Client: The target is leucine-rich repeat-containing protein 51 from Aphididae.

Target sequence: MKSRKVPFSYKRAKPLDLSFEDLESLEPSSMRALTTGFVSSYRMLGVPAKRDGKYKTASMLLSHNRLTGDLDDIRLLVDKLFRQPDALCWLDLSHNRLTDVSDALLGFPNLSTLYLHHNLLATICVLARINQMPQLRSLTLQNNPLAEYRGYRTVVLAVLRKITRLDFVIVTDSERRLLPPAPLQTFIKN

Starting minibinder: MSQKQRFETLEVLLKIATEAEKDPDKFKTREDVEAFIRKKFPRFSPEVQALALRVGVEMLKEN

This is the structural model for those sequences.
Amino acid sequence: MKSRKVPFSYKRAKPLDLSFEDLESLEPSSMRALTTGFVSSYRMLGVPAKRDGKYKTASMLLSHNRLTGDLDDIRLLVDKLFRQPDALCWLDLSHNRLTDVSDALLGFPNLSTLYLHHNLLATICVLARINQMPQLRSLTLQNNPLAEYRGYRTVVLAVLRKITRLDFVIVTDSERRLLPPAPLQTFIKN
Amino acid sequence: MSQKQRFETLEVLLKIATEAEKDPDKFKTREDVEAFIRKKFPRFSPEVQALALRVGVEMLKEN
């Protein structure tokens, strides 16, 4: 049923590449030039195919911008640019200035890969929001202030029981069996 | 306890553990831990700070 709503080719298509655009926000006024017709054909990854003015892909690159955390307009952007917005499954927000994980990301029911490395995420409280993403399986959080805590990987894996890859490394069965120190376990509920 | 409060408490405990590993002499007394929590997490509720202090002191004794 749901695979018919998300063409398999969209998952394999090239990402829509909006990286390196000096974006500070995704507000419509900030995005007007990019949304009115031209995403550069000179991008190294190429440009995904369009139909009816919208891209036939399930992947978006927003890496290497200056986004600060209020991504309230991201759904509107995806609605405008993507043939099937709900099919978005791969999102790269790495190398930005994000301090939080916006509620807006919960609006993508098929999101399975989320890259957040090289941001300014300083609190492990973001894991609560990430844990609400039902299809999320591949995540990066390395090179954020929160990754400097002792036991970071063990804590993340204890909270996020469904992910299979963290920081580009497959989660092993032995890692899944590691327990954080006993005093911490009370605060890590699955 | 709310989920938010659980994660806030966990974050304080992780920070305490991280600092204790960097400097084994940083936390000699309960007051040392309390001052650290107050300085680093002033915006967390008194309830979270008090719980983190109690558990943090116990955690340091086990190490």

Consultant: All the structures and binding effects here are computed predictions, not laboratory measurements.

Client: The binder's T9, in helix 1, rests against the target's F187. Does the T9V variant lose affinity?

Consultant: No, predicted affinity is preserved. Valine is about the same size and meets the same ring, so threonine's hydroxyl seems to matter little. The starting sequence remains the working design.

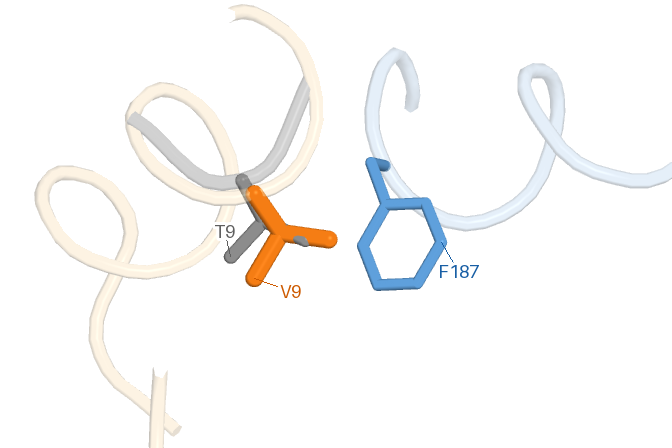
T9V beside the target's F187, with the old side chain gray, the new one orange and target residues blue. Each close-up shows one of several predicted models, with close polar atoms joined by dashes; some don't hold up in repeat predictions, and the text doesn't count them.

Client: In helix 1, R6 grazes the target's T186, F187 and K189, while L14 sits against its I124, Y149 and V155. Does R6L+L14V give better affinity than the working design has?

Consultant: No, far poorer predicted affinity, with no reliable bound pose. Shortening L14 may leave a hydrophobic patch underfilled, but this variant cannot separate the two substitutions.

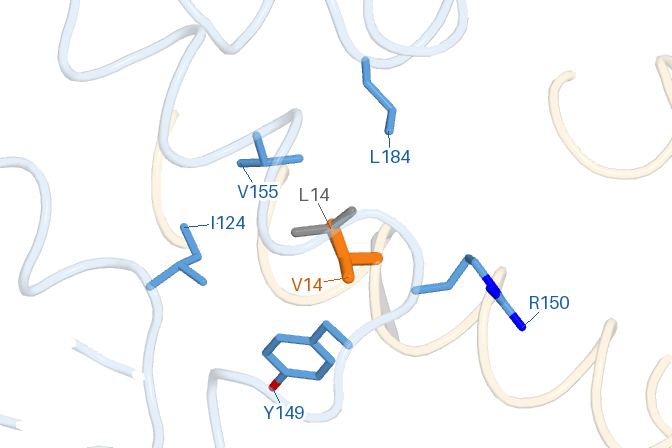
L14V laid onto the earlier design's pose, near the target's I124, Y149 and V155.

Client: The binder's K4 just brushes the target's C125. E11 lies against the target's T123, I124 and Y149, hydrogen bonding to T123 and Y149. Is K4T+E11M enhancing, neutral or detrimental?

Consultant: Strongly detrimental in the prediction, and the binder cannot be placed with confidence. Methionine has glutamate's reach but no carboxylate for those bonds, which makes it the likelier cause, though K4T may contribute.

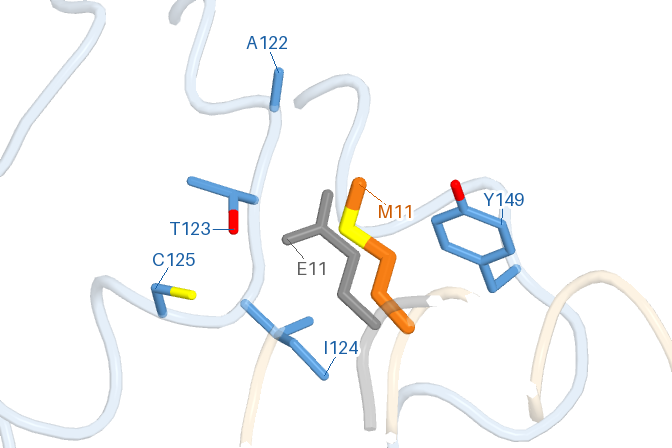
E11M with the target's T123, I124 and Y149.

Client: A17, in helix 1, has no stable contact with the target, and M59, in helix 3, touches the target's P183. Up, down or flat: binding after A17Y+M59L?

Consultant: Up, as modelled. Y17 reaches the target's R150 and P181, and L59 covers its P181, P183 and L184. Aromatic rings stack well on arginine and proline, and leucine suits a nonpolar surface, so either or both could help. The pair enters the working design.

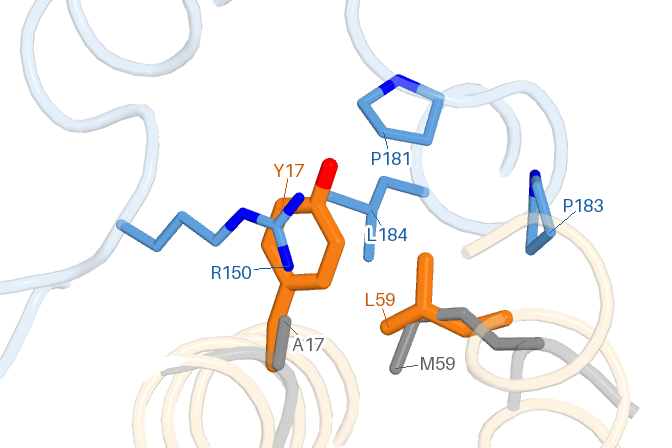
A17Y and M59L with the target's R150, P181, P183 and L184.

Client: F7, in helix 1, nestles among the target's I124, C125, A128 and V159. What's the binding verdict on F7W?

Consultant: Favorable: stronger predicted binding. Tryptophan keeps those neighbors and also reaches L127. The larger ring probably fills this hydrophobic site more completely, although E11 loses its bond to T123, and L10 and L14 give up some packing. W7 is carried forward.

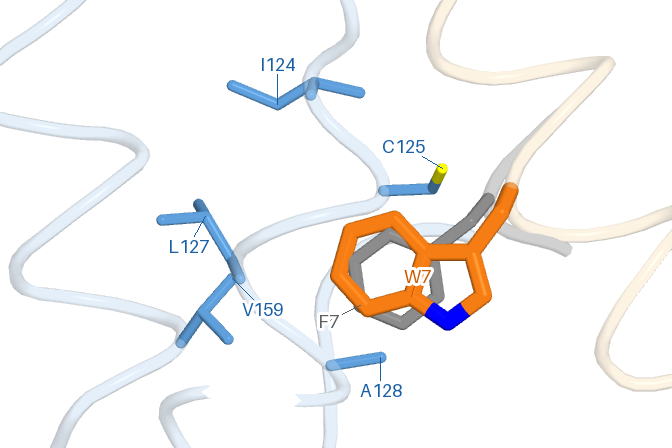
F7W among the target's I124, C125, L127, A128 and V159.

Client: The binder's last residue, N63, only skims the target's R150. Is N63Q predicted to be the better binder?

Consultant: No, predicted comparable. The longer glutamine forms a hydrogen bond to R150, but a bond from a flexible chain end, competing with water, may be worth little. N63 stays.

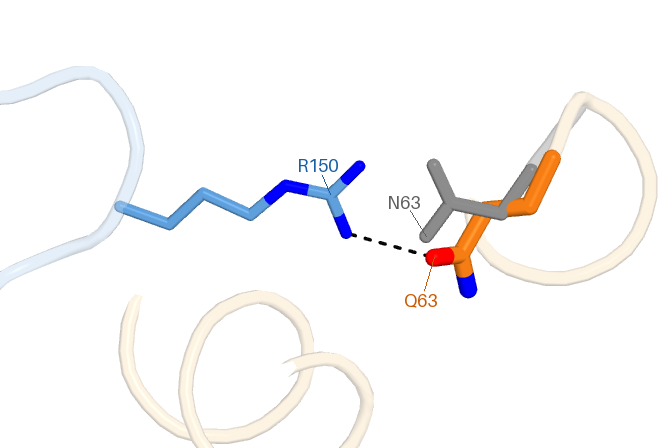
N63Q beside the target's R150.

Client: In helix 3, L59 covers the target's P181, P183 and L184, and E62 leans on P183. Does L59A+E62S lose affinity?

Consultant: Yes, much of the predicted affinity is lost. A59 reaches only P183, and S62 has no lasting contact. Helix 1 gains some packing, but E11 and K15 lose hold of the target's Y149. Stripping cover from the prolines may unsettle the whole interface, though the blame cannot be divided. The working design is unchanged.

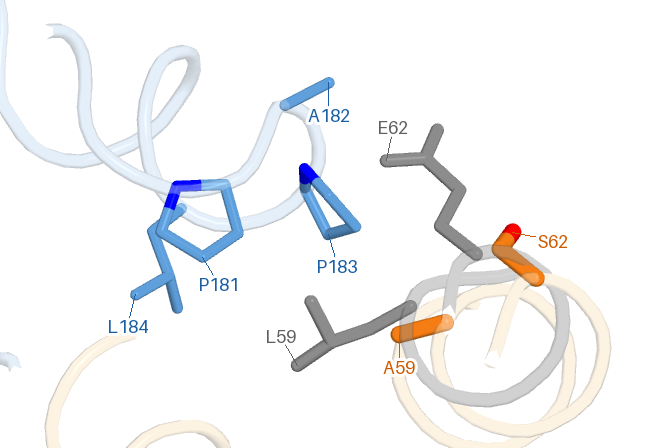
L59A and E62S with the target's P181, P183 and L184.

Client: E11 now hydrogen bonds to the target's Y149 and I124 backbone, and packs against both and T123. L51, in helix 3, touches the target's F187. Does E11D+L51F give better affinity?

Consultant: No, far poorer computed affinity. D11 keeps the hydrogen bonds but stops packing against Y149. F51 still meets F187, while the binder's M1 lets go of it. Aspartate may be too short or phenylalanine too bulky; these modest contact changes don't explain so large a drop. Neither is kept.

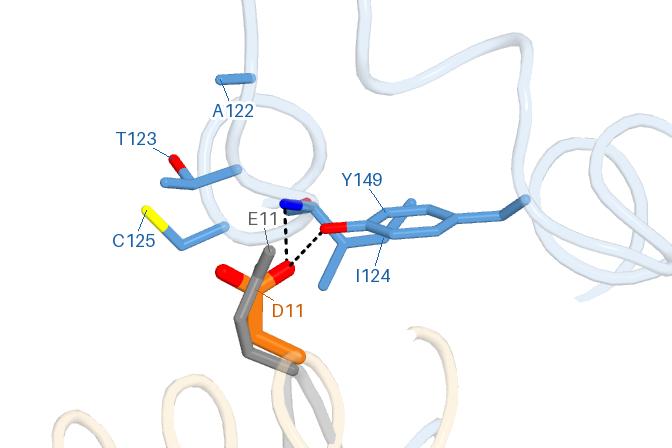
E11D with the target's T123, I124 and Y149.

Client: E11 has those same contacts, and V55, in helix 3, rests on the target's P183 and F187. How would you classify E11T+V55A?

Consultant: Predicted to be strongly detrimental. T11 only grazes I124 and Y149, without the hydrogen bonds. A55 keeps just F187, while the binder's L10, L14 and Y17 gain contact with the target's L184. The missing bonds are a plausible cause, but the pair alone cannot establish that. It is set aside.

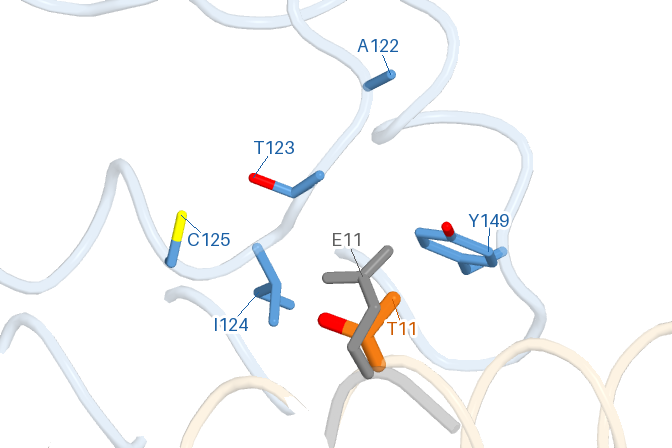
E11T with the target's T123, I124 and Y149.

Client: E21, in helix 1, lies against the target's R150 and forms a salt bridge with it. Up, down or flat after E21S?

Consultant: Flat, by prediction. Serine still touches R150 but gives up the salt bridge. Water may screen that charge pair enough that it adds little. The working design keeps E21.

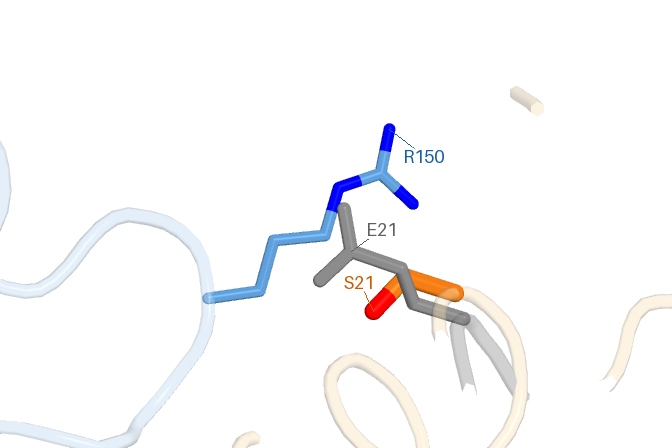
E21S beside the target's R150.

Client: In the working design, R6 lies against the target's F187. What's the verdict on R6M?

Consultant: Indifferent: no real change in expected binding. Methionine meets the same ring, though M1 loses its contact there. A long flexible side chain seems to serve with or without a charge. R6 stays.

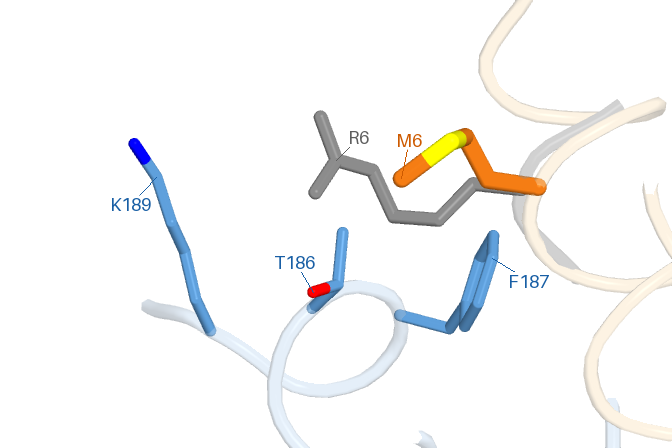
R6M near the target's T186, F187 and K189.

Client: L13, in helix 1, sits against the target's L184 and F187. Is L13Y predicted to be the better binder?

Consultant: No, predicted far worse, and no trustworthy pose emerges. That leaves no new contacts to inspect, but a rigid ring with a polar tip probably crowds a nonpolar space that leucine fits. L13 stays.

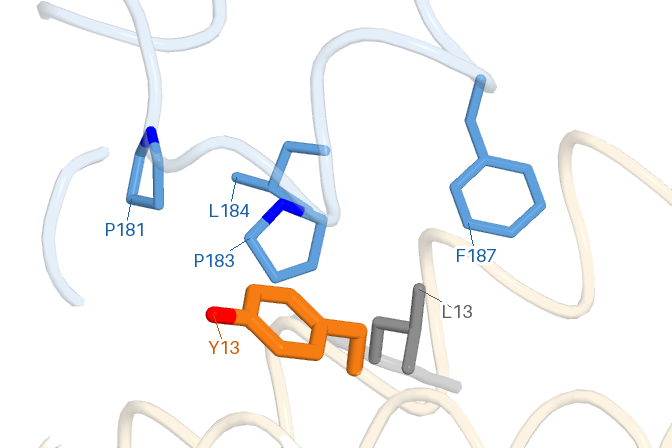
L13Y with the target's P181, P183, L184 and F187.

Client: The binder's L14 now touches the target's I124 and Y149. Does L14V on its own lose affinity?

Consultant: Yes, predicted affinity falls sharply, again without a reliable pose. Valine is shorter and less comfortable in a helix, so it may both leave a gap and disturb helix 1. This substitution could account for the R6L+L14V result by itself, and L14 stays.

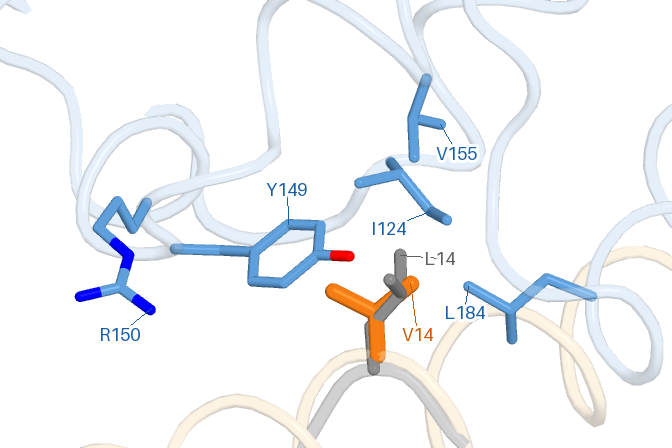
L14V near the target's I124, Y149 and V155.

Client: Back to E11, with its bonds to the target's Y149 and I124 backbone. Does E11S alone give better affinity?

Consultant: No, far poorer predicted affinity. Serine merely brushes T123, I124 and C125, and makes neither bond. With no other substitution involved, this shows that the position matters. Together with the methionine, aspartate and threonine variants, it suggests a need for both glutamate's length and its carboxylate. E11 stays.

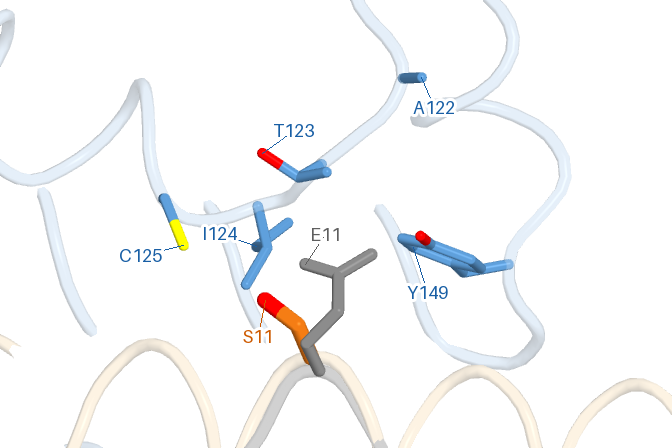
E11S with the target's T123, I124, C125 and Y149.

Client: V55 still rests on the target's P183 and F187. Is V55A alone enhancing, neutral or detrimental?

Consultant: Enhancing, in the prediction. Alanine keeps F187 and releases P183, and the binder's L51 loses F187, but L10, L14 and Y17 all gain the target's L184. The smaller residue may let helix 1 settle closer, and alanine also favors a helix. A55 joins the working design. This points to E11T as the cause of the drop in E11T+V55A, where the same L184 contacts appeared.

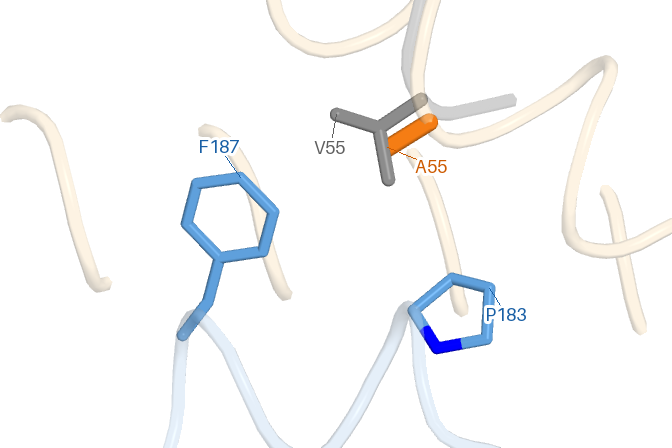
V55A with the target's P183 and F187.

Client: T18, in helix 1, packs against the target's Y149 and hydrogen bonds to its R150 backbone. Up, down or flat after T18S?

Consultant: Down, by a large predicted margin. Serine keeps the backbone bond but loses the Y149 packing, while L14 picks up the target's V155. Threonine's methyl group probably supplies that packing and may steady the hydroxyl, though the drop is large for so small a change. T18 stays.

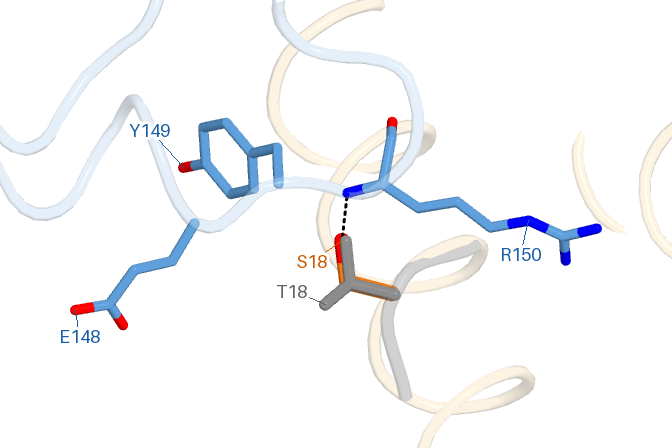
T18S with the target's E148, Y149 and R150.

Client: Which design comes out best overall?

Consultant: The one carrying F7W+A17Y+V55A+M59L. It is predicted to bind far better than the starting sequence, with a confidently modelled interface.

Final sequence: MSQKQRWETLEVLLKIYTEAEKDPDKFKTREDVEAFIRKKFPRFSPEVQALALRAGVELLKEN

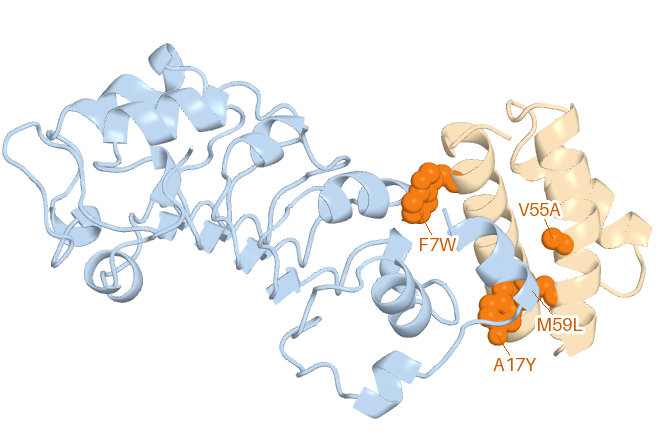
The whole final complex, with the target pale blue, the binder pale orange and the side chains that differ from the start as orange spheres.

Client: What does this target want from a binder?

Consultant: The predictions favor a closely fitted, mostly hydrophobic helix 1 with well-placed polar anchors. They favor tryptophan at binder position 7, in the site formed by the target's I124, C125, L127, A128 and V159. Leucine suits position 13, against L184 and F187, and position 14, against I124, Y149 and L184. Glutamate at 11 bonds to Y149 and the I124 backbone, and threonine at 18 packs on Y149 while bonding to the R150 backbone.

Around the target's R150 and its stretch from P181 to F187, the predictions favor tyrosine at binder position 17 with leucine at 59, supported only as a pair, and a small alanine at 55. Binder positions 6, 9, 21 and 63 tolerate R6M, T9V, E21S and N63Q, so neither the salt bridge to R150 nor an extra hydrogen bond there seems decisive.

They argue against replacing E11, shortening L14 or T18, putting tyrosine at 13, or trimming L59 and E62 together. Side-chain size has to match each site: modelled binding improves with more bulk at 7 and with less at 55.